The target is the methylamine utilization protein from Rhodanobacteraceae, or possibly one domain of it.

Target sequence: MFVRRMAQALAWGVVSMATQAATHADGGDIAGHVELAANPGQTLATGEVTDTVVYFVPAAGAPRLHPGAYTVNSVDMDFRPGAMVVPAGSKIRFANLDQVLHNVYSSTPGSVFDYQFQKVGDVVERRFTTPGPVLVSCNVHHFMEFDLLVLPTPYASSVGADGSFTLRHVPSGPGTLYFWNPRTQIRTQAVTAHGQNVTQRLVAIKPRVTTELHLGAGS

Starting minibinder: MENKDLTKEEKEQLIASFKAFVRSPPPSDEEIEKMIAHRRAKIENPKLSEDHREVYRAMIEYLESLL

In silico complex, binder last:
Amino acid sequence: MFVRRMAQALAWGVVSMATQAATHADGGDIAGHVELAANPGQTLATGEVTDTVVYFVPAAGAPRLHPGAYTVNSVDMDFRPGAMVVPAGSKIRFANLDQVLHNVYSSTPGSVFDYQFQKVGDVVERRFTTPGPVLVSCNVHHFMEFDLLVLPTPYASSVGADGSFTLRHVPSGPGTLYFWNPRTQIRTQAVTAHGQNVTQRLVAIKPRVTTELHLGAGS
Amino acid sequence: MENKDLTKEEKEQLIASFKAFVRSPPPSDEEIEKMIAHRRAKIENPKLSEDHREVYRAMIEYLESLL
Repeated sequence: MFVRRMAQALAWGVVSMATQAATHADGGDIAGHVELAANPGQTLATGEVTDTVVYFVPAAGAPRLHPGAYTVNSVDMDFRPGAMVVPAGSKIRFANLDQVLHNVYSSTPGSVFDYQFQKVGDVVERRFTTPGPVLVSCNVHHFMEFDLLVLPTPYASSVGADGSFTLRHVPSGPGTLYFWNPRTQIRTQAVTAHGQNVTQRLVAIKPRVTTELHLGAGS
Repeated sequence: MENKDLTKEEKEQLIASFKAFVRSPPPSDEEIEKMIAHRRAKIENPKLSEDHREVYRAMIEYLESLL
């Protein structure tokens, strides 16, 4: 009996066997972990890291995207949702459902627009084609901001509550990983995709907002 | 997109709403200066209607009063 417990402790050298299962993504997957941290004066909710998107842009190729149509409402002196992720080519309706005039504009390069003062009940629509983060604001209420991420790739995933993620069926070769949360600046890592594991830390620098993730379905 | 005409009431609402919320939280002098510069650039757009220019001018005047 005691020898089997000692053998079981030696078979615990299976700790080295656990490394066989641990860190490599299978079949050309990129897997990893995102840590979401906060600056002083910012707080994080449990599981908030799930508002995070990781995406891979291959250096070569033109991946197929599945753009959609979505709505952002001006209501209660705010944009709702406060953040959104969409495939490039998607259309967004901006509807003023408040009882006051608002404005919808952006100065972000590649997505510069200003729909001026938007009357009660007004709707404007815009297709977003330039990849990356876009900040949409109101000239009347400077605290009203909508954070948009325009995805150039179907190789994207949200992050799990434990910080884990997997990008499946990623083409091998050079490209760039992007890590984005609406509360953070975007972070990048140049990689050569080969079924590896990566980590990234993002720092929240502003309050949390309601986030809609529309990553698209690969086909 | 073309600018829409604004009624007197709509211009007054825009200006009052801006004043009510621009100080929540109170902006620094640097933030005020950026807000002024941004709105001055808007006024320089030759396609902007006079109704819209009036609103931006009133916002600038209010911002200047906070410095």

The structures and binding effects described here are model predictions, and experiments might show something different.

The first mutant carries L14V and P25F, and its predicted effect is positive. In binder helix 1, the smaller valine keeps leucine's contacts with target L101, F117 and V140. In the following loop, proline only grazes target H142, whereas F25 hydrogen-bonds to it through the binder backbone and rests against target F143. Elsewhere, binder F21 trades target M77 for H142, and binder K4 loses its salt bridge to target D122. Replacing proline frees a backbone NH, a plausible source of the gain, though neither change is tested alone. This mutant becomes the parent.

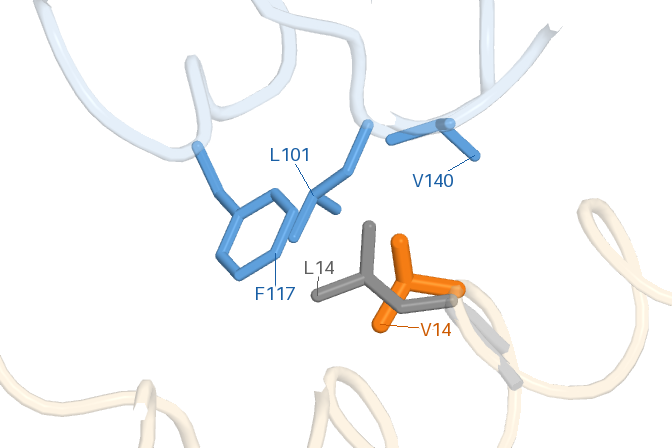
L14V beside target L101, F117 and V140, with the old side chain in gray, the new one in orange and target residues in blue. These views use one predicted model apiece and draw its polar contacts as dashes; the text counts only contacts that most of the models share.

Together, M35T and R39S have a strongly negative predicted effect. In the parent's helix 2, M35 lies against target H142 and R39 hydrogen-bonds to the backbone of target N139. The shorter replacements may reach neither partner, but the mutant cannot be placed reliably on the target. The parent stays.

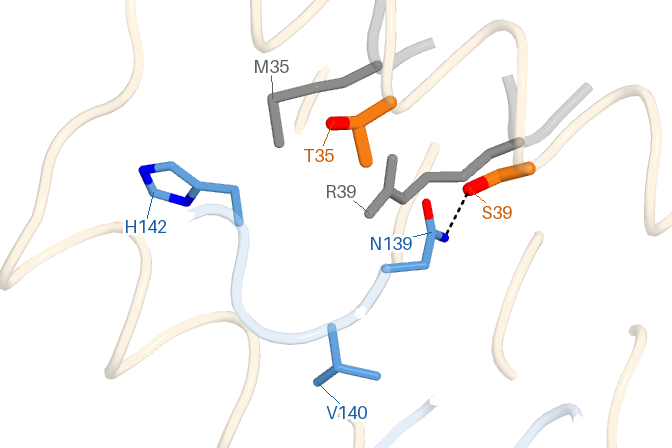
R39S and M35T with target N139, V140 and H142.

For S17D, F18Y and V22L, all in helix 1, the predicted effect is strongly negative. The parent's S17 hydrogen-bonds to target H141, its F18 meets target V140, and its V22 brushes target H142. Added charge or bulk may be hard to accommodate along this target loop, although no dependable complex emerges to show which matters. The changes are dropped.

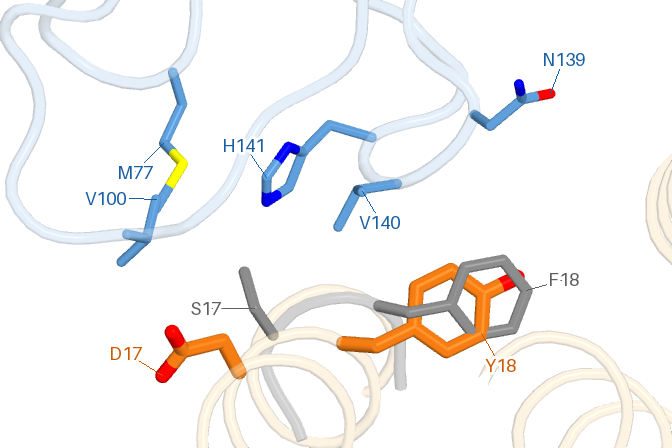
S17D and F18Y near target M77, V100, N139, V140 and H141.

Pairing F18W with R39Y gives a strongly negative predicted effect, so the parent is retained. Locally, contacts increase: W18 still touches target V140 and adds a hydrogen bond to its backbone, while Y39 keeps the bond to the target N139 backbone and also leans on that residue. But although binder S17 gains target V100, binder E10 and Q13 lose their hold on the target's V100–L101 stretch. The bulky indole may displace helix 1.

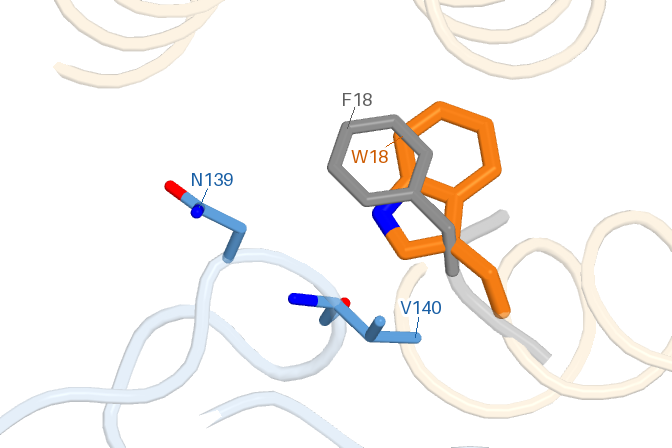
F18W with target N139 and V140.

F25L is about neutral in predicted effect and is not carried forward. Leucine preserves both the backbone hydrogen bond to target H142 and the contact with target F143, and binder P27 now meets H142 as well. This loop position apparently needs no aromatic ring.

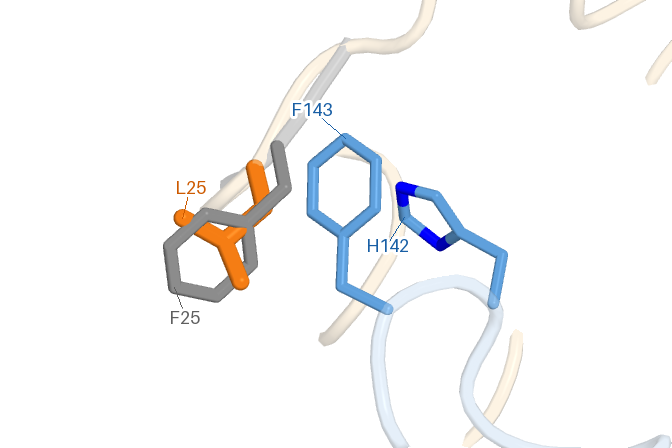
F25L beside target H142 and F143.

M35L leaves predicted binding essentially unchanged. Leucine takes methionine's place against target H142, suggesting that either nonpolar chain serves here in helix 2. The salt bridge from binder K4 to target D122 returns without evident benefit, and the parent keeps M35.

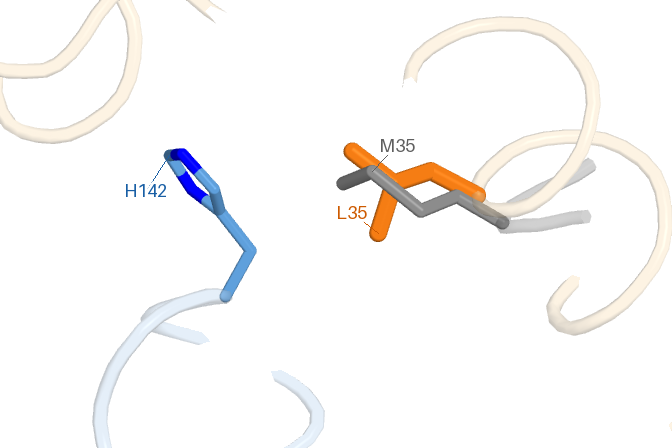
M35L next to target H142.

With F21Y, the predicted effect is positive, and the mutant becomes the parent. Both rings extend from helix 1 to lie against target H141, H142 and F143. A hydroxyl may suit the partly polar surroundings of the histidines, but the unchanged contacts do not explain the gain.

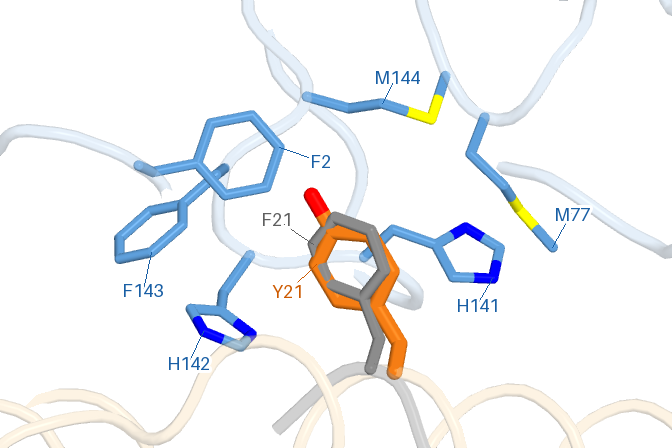
F21Y among target F2, M77, H141, H142, F143 and M144.

F18L has a negative predicted effect. Leucine still touches target V140, but binder V14 loses target F117. New contacts, from binder Y21 to target M77 and the F143 backbone and from binder E31 to target F143, do not compensate. The phenyl ring probably fills space that helps seat helix 1, and it is retained.

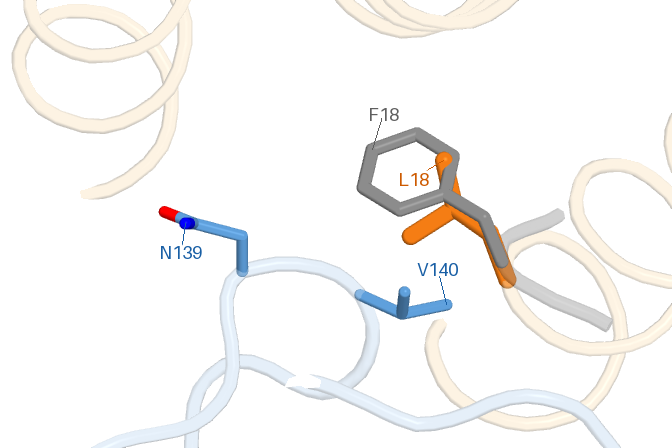
F18L with target N139 and V140.

The predicted effect of S17A with Y56F is strongly negative. Each change removes a hydroxyl and its hydrogen bond: from S17 to target H141, and from Y56, in helix 3, to target N139. A17 only skims target V140, while F56 still lies against target F117 and N139. Binder Q13 also loses target V100 and L101, and binder M59 loses target V140. The hydroxyls may help align the helices, though their shares cannot be separated. Both are kept.

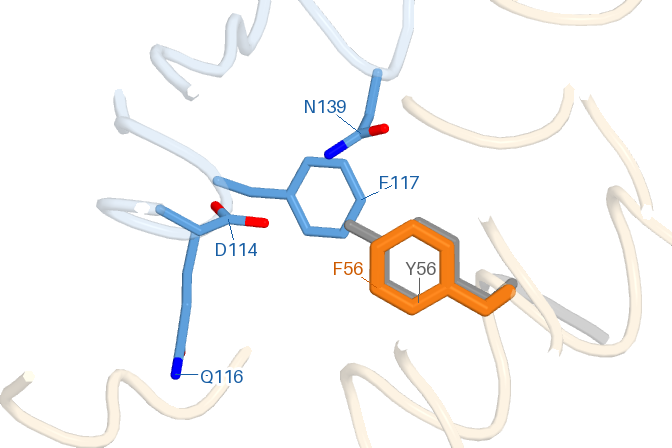
Y56F near target D114, Q116, F117 and N139.

A mutant combining L6K, E10K and H52F has a strongly negative predicted effect and is set aside. In the parent, loop residue L6 touches target F117, H52 in helix 3 meets target Q116 and F117, and E10 in helix 1 forms a salt bridge with target K119. No reliable binding arrangement is found for the mutant. Its lysines could bring charge to a nonpolar patch and repel K119.

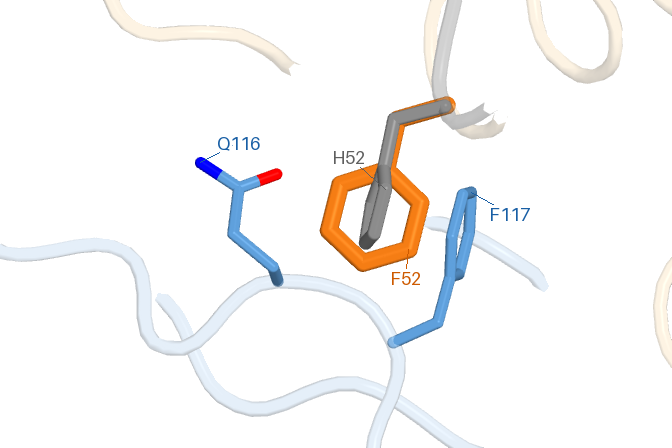
H52F, laid onto the parent's pose, with target Q116 and F117.

When F18Y, V22A and H52L come together, the predicted effect is strongly negative. Each keeps its target partners: V140 for Y18, a faint touch of H142 for A22, and Q116 and F117 for L52. Binder Y21 and E31 gain contacts with target F143, but binder E10 and Q13 lose theirs with target V100–L101. This suggests a shift of helix 1 that cannot be assigned to any one change. The parent stands.

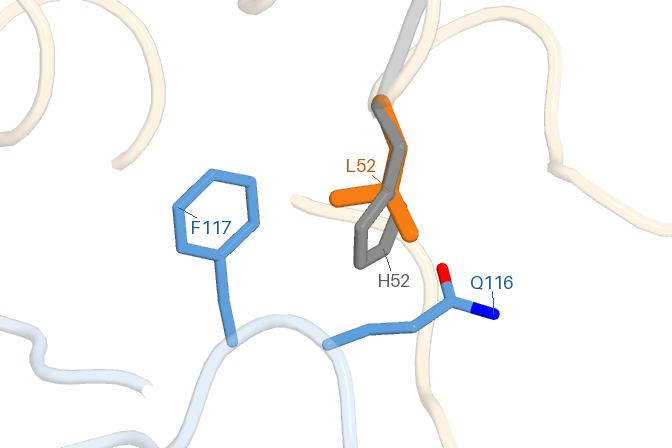
H52L beside target Q116 and F117.

E10M plus H52L is strongly negative in predicted effect, and neither is adopted. Methionine still lies along target L101 and K119 but cannot form the salt bridge, while L52 retains target Q116 and F117. Binder D5 loses its backbone hydrogen bond to K119, and binder Q13 leaves target V100 and L101. The missing charge is a likely cause, though H52L may contribute.

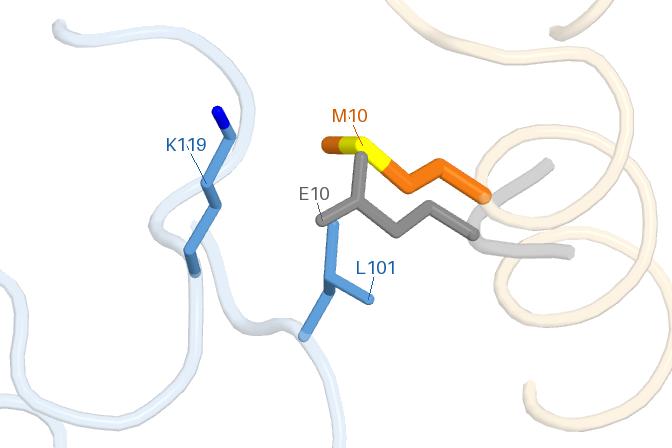
E10M with target L101 and K119.

I15L, E31L and R39Y jointly have a positive predicted effect. Position 15 in helix 1 makes no lasting target contact before or after. In helix 2, L31 settles against target F143, which glutamate only grazed, a sensible nonpolar pairing. Y39 keeps arginine's hydrogen bond to the target N139 backbone and adds packing there. Binder K42 also reaches N139, and binder H52 bonds to the target F117 backbone. No change can be credited alone, but the tolerance of Y39 here points toward F18W as the liability in their earlier pairing. This mutant becomes the parent.

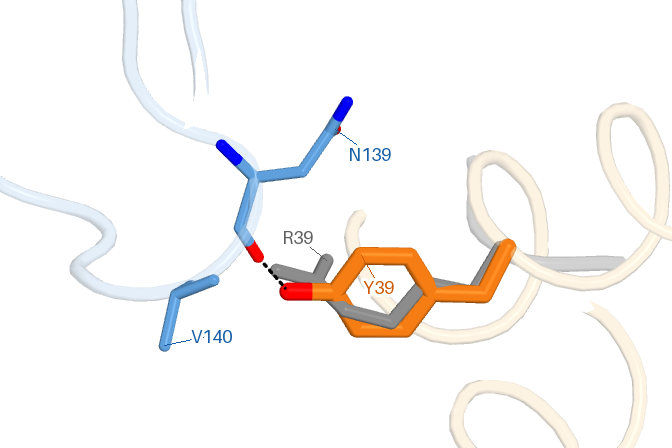
R39Y beside target N139 and V140.

For V14L, V55N and Y56S, the predicted effect is strongly negative. All three parent residues touch target F117; V14 also meets target L101 and V140, and Y56 hydrogen-bonds to target N139. The mutant yields no trustworthy complex and is discarded. Since the starting design accommodates L14, the likelier cause is the loss of nonpolar cover that helix 3 gives F117.

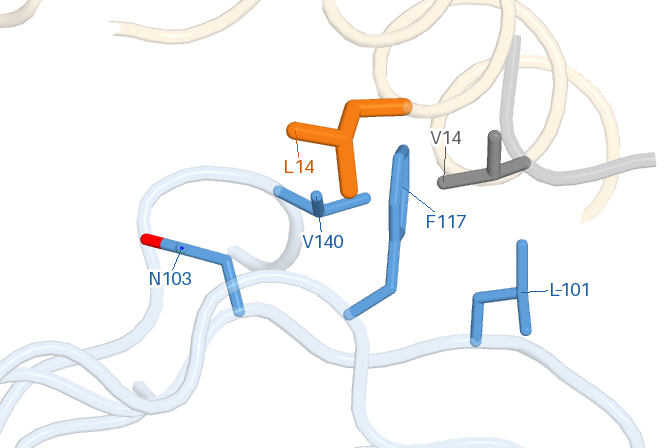
V14L among target L101, N103, F117 and V140.

E10K alone produces a strongly negative predicted effect. The glutamate paired with target K119 gives way to a like charge, and the binder can no longer be placed with confidence. Attraction presumably turns to repulsion, which could also account for the earlier mutant containing E10K. The parent keeps E10.

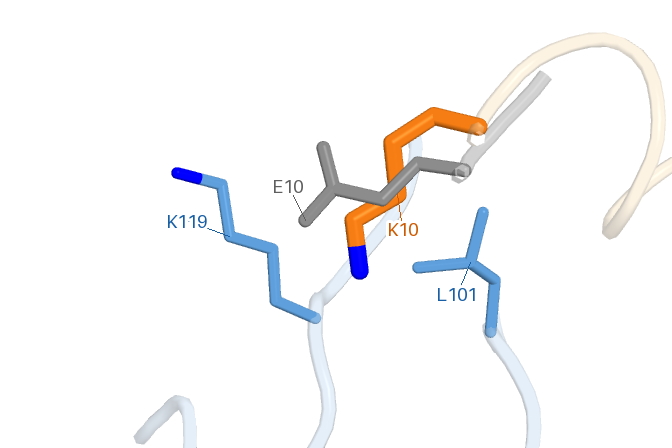
E10K with target L101 and K119.

E10D makes little difference to predicted binding and is not taken up. The shorter aspartate gives up packing against target K119 but keeps the salt bridge and the contact with target L101, while binder H38 gains a hydrogen bond to target Y105. Charge seems to matter more than length here.

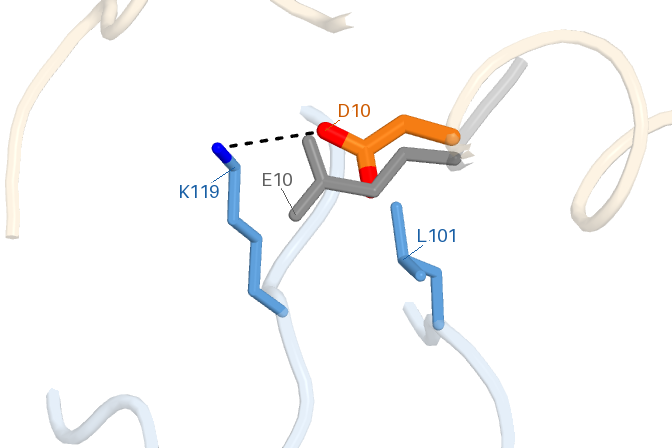
E10D with target L101 and K119.

Combining E10A, K47R and V55K has a strongly negative predicted effect, leaving the parent in place. No credible complex is obtained. Alanine cannot pair with target K119, and K55 would put a charge where valine meets target F117, so either could be responsible. Binder loop residue K47 has only a glancing contact with target Q116 to lose.

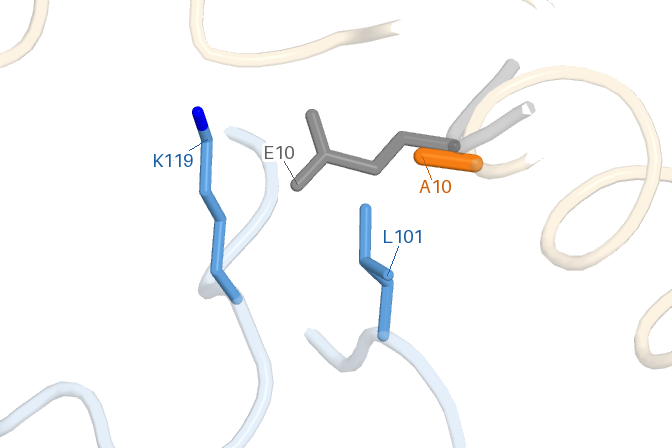
E10A, laid onto the parent's pose, with target L101 and K119.

The best design overall carries L14V, I15L, F21Y, P25F, E31L and R39Y. Their combined predicted effect relative to the start is strongly positive, and the interface is modelled with confidence.

Final minibinder: MENKDLTKEEKEQVLASFKAYVRSFPPSDELIEKMIAHYRAKIENPKLSEDHREVYRAMIEYLESLL

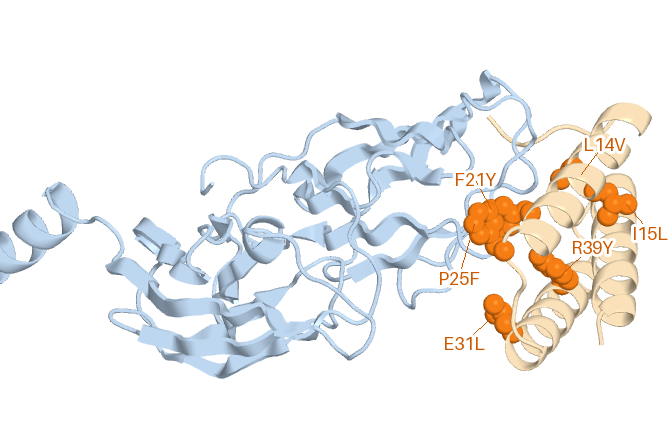
The final complex, with the target in pale blue, the binder in pale orange and side chains that differ from the start as orange spheres.

Against this target, the predictions favor an acidic residue at binder position 10, facing target K119, and nonpolar cover for target L101, F117 and V140, supplied by binder L6, V14, F18, V55, Y56 and M59. Along the target's N139–F143 loop, they favor tyrosine at binder position 21, phenylalanine or leucine at 25, and methionine or leucine at 35. Binder L31 and the hydrogen-bonding S17, Y39, H52 and Y56 also appear suitable, though that evidence comes from combined changes. The predictions disfavor reversing the charge at position 10 or shrinking F18 to leucine. Less certainly, they also argue against neutralizing position 10, enlarging F18, or bringing polar or charged replacements into the nonpolar cover of target F117.